The target is the C-terminal domain-containing protein of translation elongation factor IF5A, from the sand fly Phlebotomus.

Target sequence: MTTFARRARISSLKVTDFVVLNNRPCRIVERYPNGHNKLFVAATDIFTGECTEQTIDVRERFDVPHVFTVHYKLVNISSEGTVTVLHRDGAVRTGLKLPDNALGEQIRKAFTECQEEGGLDVTVTQSMGEEHITSFGLWENDA

The starting design was a 71-residue minibinder: MKKNKDYVRVYVIKDLKVTPLRFKRKEITRDDDKLMKLIEKGAKKKGIKDLKNLRILIYDPEDGDVYSLVQ

Computed backbone of the complex, before any changes:
């Protein structure tokens, strides 16, 4: 199993595509021509949110990472920030940590405020050997 | 709500869907037959019609532990 799905010329990658930059999985958020055979590319690290900007030759090739997402029901957050999550197939995970950033603060607050009615879903993203919670939402109460 | 500590949460997993239930702690029993009937009654109220092949996850916030029942 390879860490990367493919290699691609930067000119073939579009906004929302993933690309490996500085050995990090990133999502392209902006691109436009910036000179003869040059592209301005802005991308955001999918885990840290760090933005990078560079001007790249249109023919230069980059790795495209595998990126996987799984949705879980958030069951508990410990005082230390360890989370317990439940997959719809019944699997329980206890090894994940709440992000130590603004997202983690938002999740903790939201979890406290709607805990009794069903709670939250969290999205867990895996890429290039890292696995973290990257977003959350209200648990759907579809009839 | 402050009442959440009085409740044990039960998650019923059926056909790749999780249905949350909750019960007062005093309703939870070590008698597996009674416990399963309690859970089945709650599942019916939430619209689960076929009660076969349920997976059950029980979470008591006082313990912080997660338990499962397998049929």
């Amino acid at each position: 199993m390879t860490t990367f799905a493919r290699r691609a010329r930067i000119s073939s990658l579009k906004v929302t595509d993933f690309v490996v930059l500085n050995n990090r999985p990133c999502r392209i958020v902006e691109r436009y021509p910036n000179g003869h055979n040059k592209l301005f590319v802005a991308a955001t690290d999918i885990f840290t949110g760090e933005c990078t900007e560079q001007t790249i030759d249109v023919r230069e090739r980059f790795d495209v990472p595998h990126v996987f997402t799984v949705h879980y029901k958030l069951v508990n957050i410990s005082s230390e920030g360890t989370v317990t999550v439940l997959h719809r197939d019944g699997a329980v995970r206890t090894g994940l940590k709440l992000p130590d950033n603004a997202l983690g603060e938002q999740i903790r607050k939201a979890f406290t405020e709607c805990q009794e009615e069903g709670g939250l879903d969290v999205t867990v993203t895996q890429s290039m050997g890292e696995e973290h919670i990257t977003s959350f939402g209200l648990w759907e109460n579809d009839a | 709500m402050k009442k959440n500590k009085d409740y044990v949460r039960v998650y019923v997993i059926k056909d790749l869907k999780v249905t949350p239930l909750r019960f007062k702690r005093k309703e939870i029993t070590r008698d597996d037959d009674k416990l399963m009937k309690l859970i089945e009654k709650g599942a019916k109220k939430k619209g689960i019609k076929d009660l076969k092949n349920l997976r059950i996850l029980i979470y008591d916030p006082e313990d912080g532990d997660v338990y499962s029942l397998v049929q």

The site spanned strands carrying Lys73, Val75, Asn76, Leu86, Gly90, Val92 and Trp139, bordered by loops at Arg88–Asp89, Cys114–Gly118 and Asn141–Asp142. Throughout, residues numbered 73 or higher are the target's, and lower numbers are the binder's. All structures and binding effects described here were computed, and none was measured.

## Design 1: V18I + P20F

On the binder's second strand, Val18 lay against the target's Lys73, Leu86, Arg88 and Trp139, and Pro20 against Trp139. Replacing both was predicted to boost binding, and the pair was kept. Ile18 held the same partners, while Phe20 added Gly118 and a backbone hydrogen bond to Asn141. Larger nonpolar groups may have filled the surface better, and removing proline freed a backbone amide.

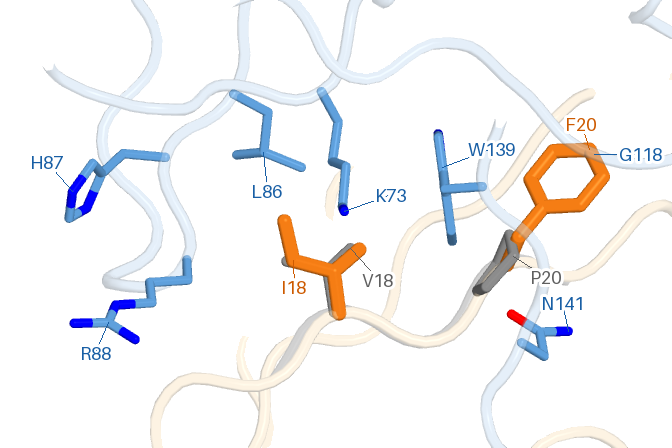
V18I + P20F near Leu86, Trp139 and Asn141, with old side chains gray, new ones orange and target residues blue. Throughout, dashed lines are the polar contacts of just the one model drawn; some don't hold up in repeat predictions, and the text doesn't count them.

## Design 2: T19Q + R55V

Thr19 only grazed Asn141, whereas Arg55, on the third strand, hydrogen-bonded to the backbone of Asp89 and Gly90. Computed binding fell far below the best design so far. Gln19 remained peripheral, Val55 made no lasting contact, and Tyr11 and Phe20 lost Trp139. Valine probably lacked the reach and the donor group to hold the target's backbone.

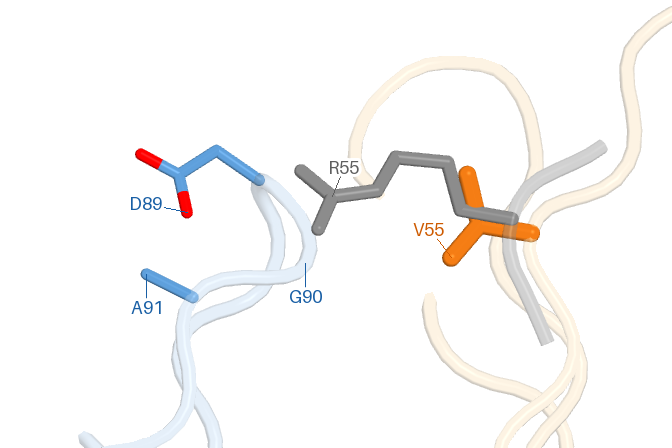
R55V beside Asp89 and Gly90.

## Design 3: Y11F + R55P

Tyr11, on the first strand, covered Val75, Leu86 and Trp139, and Arg55 held the Asp89–Gly90 backbone. Predicted binding was weaker with these changes. Phe11 traded Trp139 for Lys73, Pro55 made no stable contact, and Phe20 lost Gly118 and Trp139. Proline cannot donate hydrogen bonds and suits strands poorly, though either change could have been responsible.

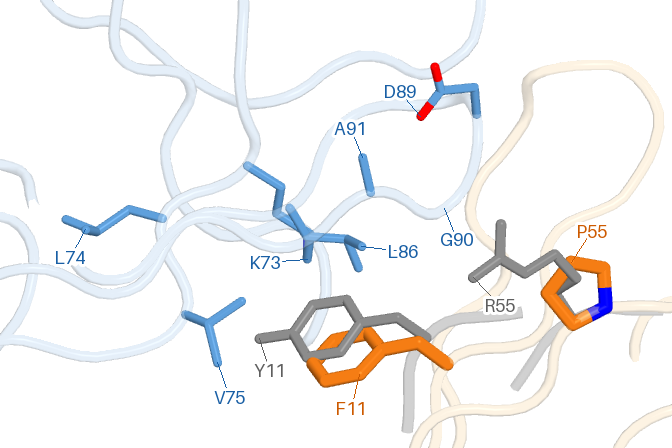
Y11F + R55P with Lys73, Val75, Leu86 and Asp89.

## Design 4: R55H + L57N

Arg55 was bonded to the target's backbone, and nearby Leu57 rested on Leu86 and Val92. This design scored far below the best so far. His55 touched Gly90 without hydrogen bonding, and Asn57 only brushed its neighbors. A polar amide was probably a poor cover for two aliphatic side chains.

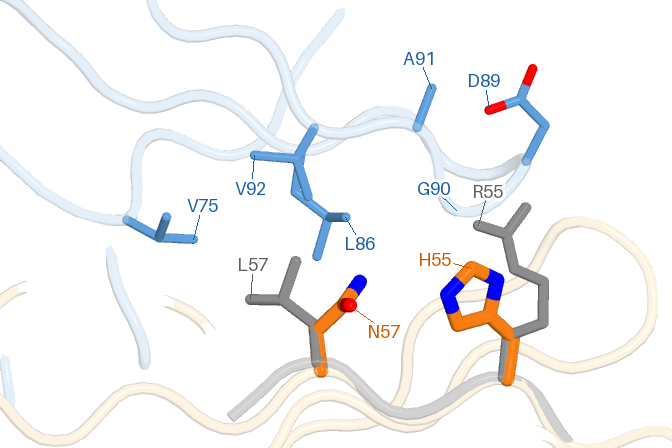
R55H + L57N facing Leu86, Gly90 and Val92.

## Design 5: I18H + F20I + L57F

Ile18 and Phe20 shared Trp139, while Leu57 sat on Leu86 and Val92. The combination was predicted to diminish binding sharply. His18 bonded to Asn141 through its backbone and Phe57 added Gly90, but positions 11, 18 and 20 all lost Trp139. Uncovering that large ring may have outweighed the gains.

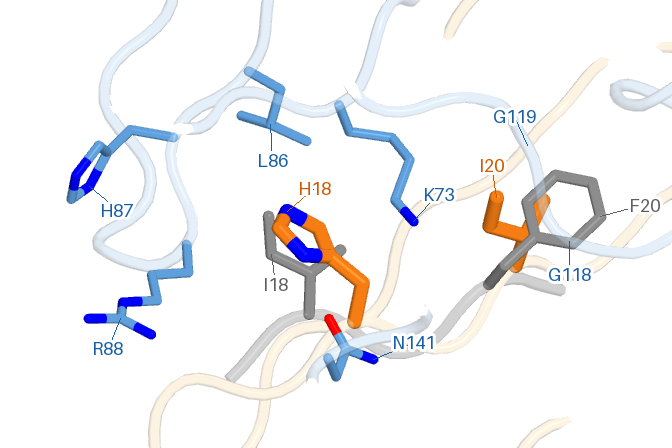
I18H + F20I near Lys73, Leu86, Gly118 and Asn141.

## Design 6: L16V + L57M

Leu16, in a binder loop, leaned on Arg88 and Asp89, and Leu57 bridged Leu86 and Val92. Computed binding went down. Val16 reached only Arg88 and Met57 only Leu86, suggesting that the shorter valine and the unbranched methionine fitted less fully.

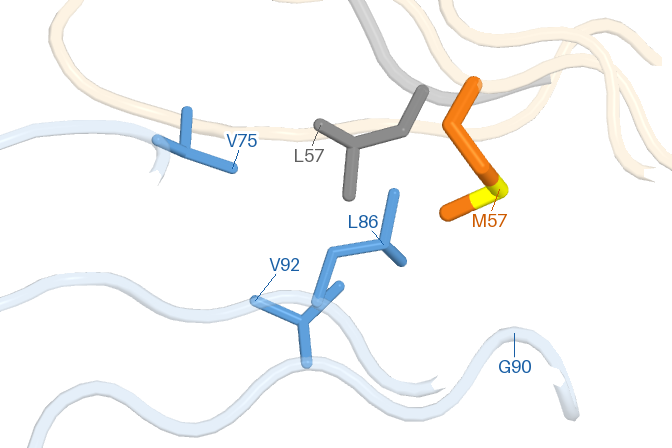
L57M near Leu86 and Val92.

## Design 7: I18L + F20W + R55T

Ile18 touched Lys73, Leu86, Arg88 and Trp139; Phe20 touched Gly118 and Trp139; and Arg55 bonded to Asp89 and Gly90. The three changes were predicted to be harmful. Leu18 lost Arg88 but gained a backbone bond to Asp142, Trp20 extended to Glu117, and Thr55 disengaged. Ile13 also left Leu86 and Gly90, so a looser hold around that turn may explain the decline.

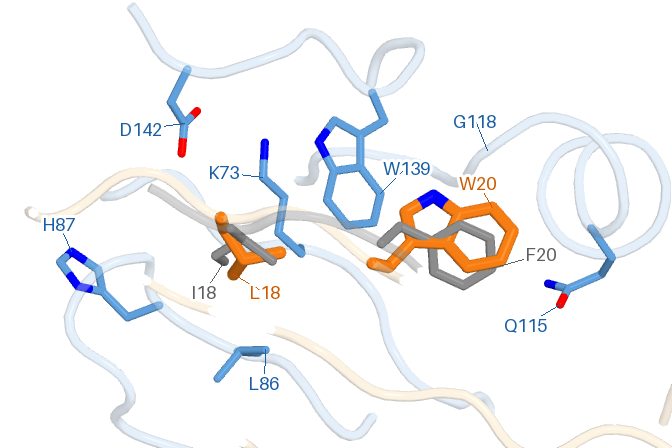
I18L + F20W with Lys73, Leu86, Trp139 and Asp142.

## Design 8: L16I + F20E + R22N

Leu16 contacted Arg88 and Asp89, Phe20 lay on Gly118 and Trp139, and Arg22 skimmed Gln115 and Glu116. Predicted binding weakened, and the binder shifted on the target. Ile16 gained a backbone bond to Arg88 and Asn22 bonded to Glu116, but Glu20 left Trp139 and also approached Glu116. Repulsion between the two acids probably contributed.

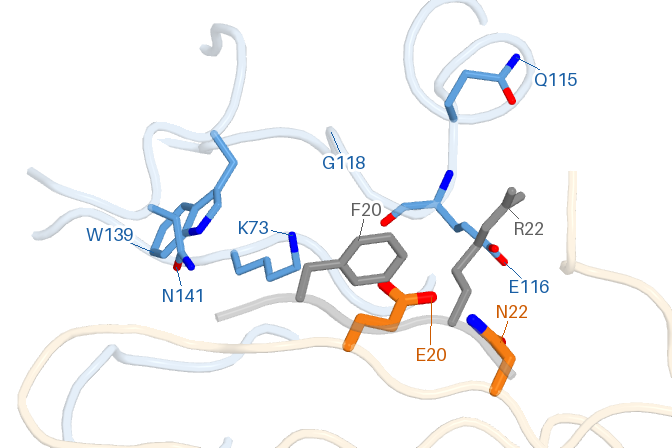
F20E + R22N near Glu116, Gly118 and Trp139.

## Design 9: Y59F + S68Q

Tyr59, on the third strand, rested on Val75 and Asn76 and hydrogen-bonded to the latter. Ser68, on the fourth, had no regular partner. Computed binding went up, and both changes were carried forward. Phe59 kept the packing without the hydrogen bond, Gln68 grazed Gly90 and Val92, and Arg9 gained a salt bridge to Glu116. The ring seemed to matter more than its hydroxyl.

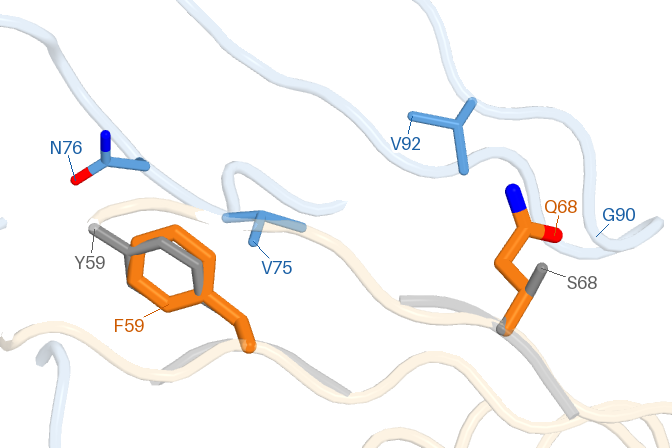
Y59F + S68Q with Val75, Asn76, Gly90 and Val92.

## Design 10: N4D + K17Q + R55T

Asn4 touched Glu116, Lys17 touched Asp142, and Arg55 bonded to the Asp89 backbone. Predicted binding was much weaker than for design 9. Asp4 brought negative charge close to Glu116, Gln17 moved to Asn141, Thr55 lost contact, and the Arg9 salt bridge disappeared. Adding an acid while removing two bases probably suited these acidic loops badly.

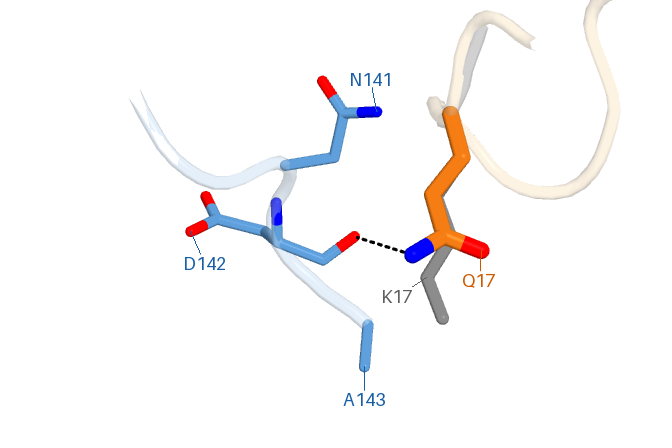
K17Q beside Asn141 and Asp142.

## Design 11: I13V + R22L + L57V

Ile13, on the first strand, contacted Leu86 and Gly90. Arg22 now formed a salt bridge with Glu116, and Leu57 touched only Val92. This design scored above design 9 and replaced it as the best so far. Val13 added Asp89, Val57 reached both Leu86 and Val92, and Leu22 lay against Glu116. Compact, strand-favoring valines may have seated the sheet better, offsetting the loss of both salt bridges to Glu116 and the Arg55 hydrogen bond.

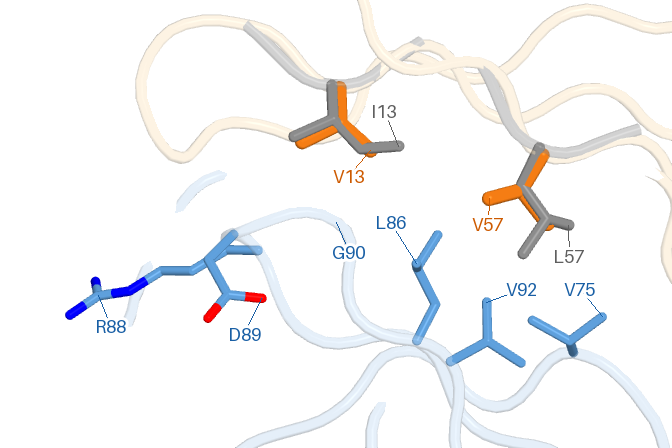
I13V + L57V against Leu86, Asp89, Gly90 and Val92.

## Design 12: F20L + L22R + R55K

Phe20 by now lay along Glu116, Glu117 and Gly118, Leu22 touched Glu116, and Arg55 merely rested on Gly90. These changes were predicted to be helpful, and all three were kept. Leu20 regained Trp139 and the backbone bond to Asn141. The restored Arg22 bonded to the backbone of Glu116 and Gly118, Lys55 bonded to that of Asp89, and Lys17 formed a salt bridge with Asp142. Long, basic side chains likely suited the carbonyls of these acidic loops.

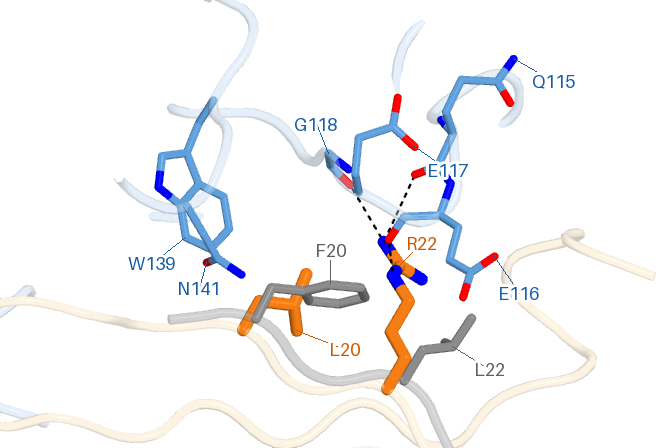
F20L + L22R near Glu116, Gly118, Trp139 and Asn141.

## Design 13: L16F + L20W + F59V

Leu16 touched Arg88 and Asp89, Leu20 engaged Trp139 and Asn141, and Phe59 covered Val75 and Asn76. Computed binding dropped steeply from design 12. All three replacements kept their partners, and Trp20 added Glu117 and Gly118. Arg9 swapped its backbone bond with Val75 for bonds to Cys114, Gln115 and Gly118. The contacts offered no clear explanation for so large a loss.

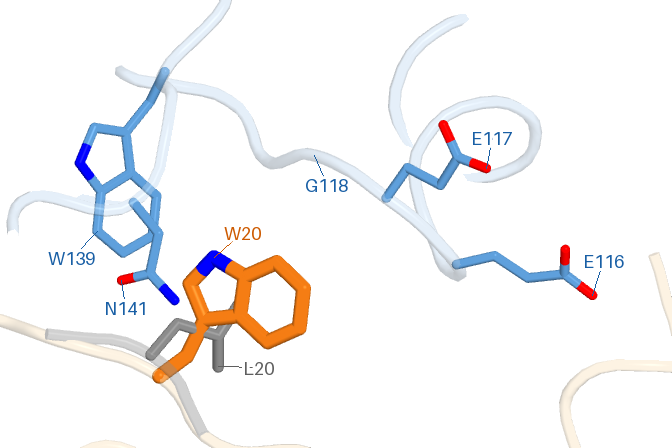
L20W beside Glu117, Gly118, Trp139 and Asn141.

## Design 14: L16G + L20F

Leu16 again started on Arg88 and Asp89, and Leu20 on Trp139 and Asn141. The pair was predicted to diminish binding. Gly16 scarcely reached Arg88, Phe20 turned to Glu116, and Arg22 lost both backbone bonds. Glycine removed a packing surface, and the phenyl ring, although part of an earlier gain, may here have displaced Arg22.

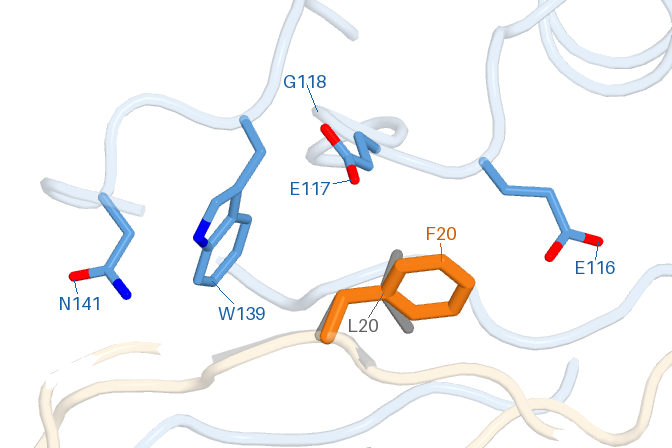
L20F near Glu116, Gly118 and Trp139.

## Design 15: N4D + R9I + F59I

Asn4 lightly touched Phe111 and Cys114, Arg9 bonded to the Val75 backbone, and Phe59 lay on Val75 and Asn76. The design scored far below the best so far. Asp4 and Ile9 had no persistent partners, Ile59 kept only Val75, and Leu20 lost Trp139 and Asn141. Losing both a hydrogen bond and a ring around Val75 probably loosened the interface.

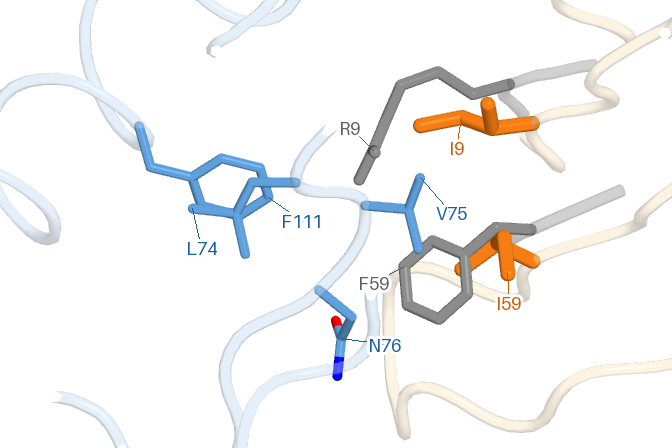
F59I + R9I near Val75, Asn76 and Phe111.

## Design 16: I18D + L20I

Ile18 spanned Lys73, Leu86, Arg88 and Trp139, and Leu20 held Trp139 and Asn141. Predicted binding became far weaker. Asp18 formed a salt bridge with Lys73 and a backbone bond to Asn141 but lost Arg88 and Trp139, while Ile20 made only glancing contacts. The ion pair apparently could not replace the nonpolar packing.

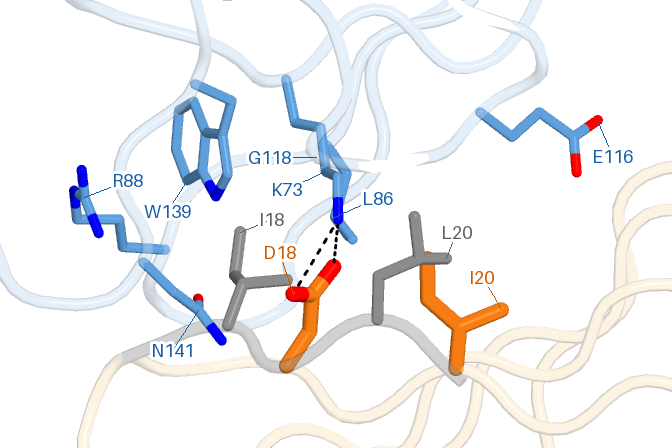
I18D + L20I with Lys73, Leu86, Arg88 and Trp139.

## What the predictions favor

Design 12 was the best overall, with a confidently modelled interface and far stronger predicted binding than the start. It carried I13V + V18I + P20L + R55K + L57V + Y59F + S68Q.

Final sequence: MKKNKDYVRVYVVKDLKITLLRFKRKEITRDDDKLMKLIEKGAKKKGIKDLKNLKIVIFDPEDGDVYQLVQ

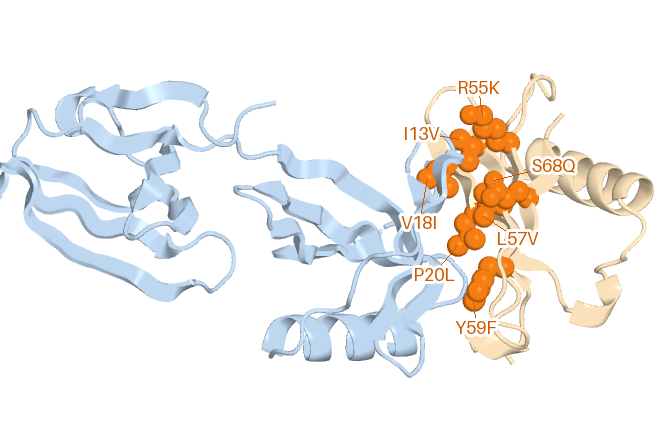
The final complex, with the target pale blue, the binder pale orange and side chains that differ from the start as orange spheres.

Changes always came in groups, so preferences at single positions are inferences. The predictions favored a largely nonpolar sheet face: Tyr11 over the target's Val75, Leu86 and Trp139, Ile18 between Lys73, Leu86, Arg88 and Trp139, and Leu20 on Trp139. Small valines suited position 13, by Asp89 and Gly90, and position 57, on Leu86 and Val92. Position 16 did best with leucine against Arg88 and Asp89, and position 59 with an aromatic ring over Val75 and Asn76.

Around that face, the predictions favored long, basic side chains: Arg9 to the Val75 backbone, Lys17 to Asp142, Arg22 to the Glu116 and Gly118 backbone, and Lys55 to the Asp89 backbone. They argued against acids near Glu116, polar residues at 18 or 57, tryptophan or isoleucine at 20, valine or isoleucine at 59, and anything shorter than lysine at 55.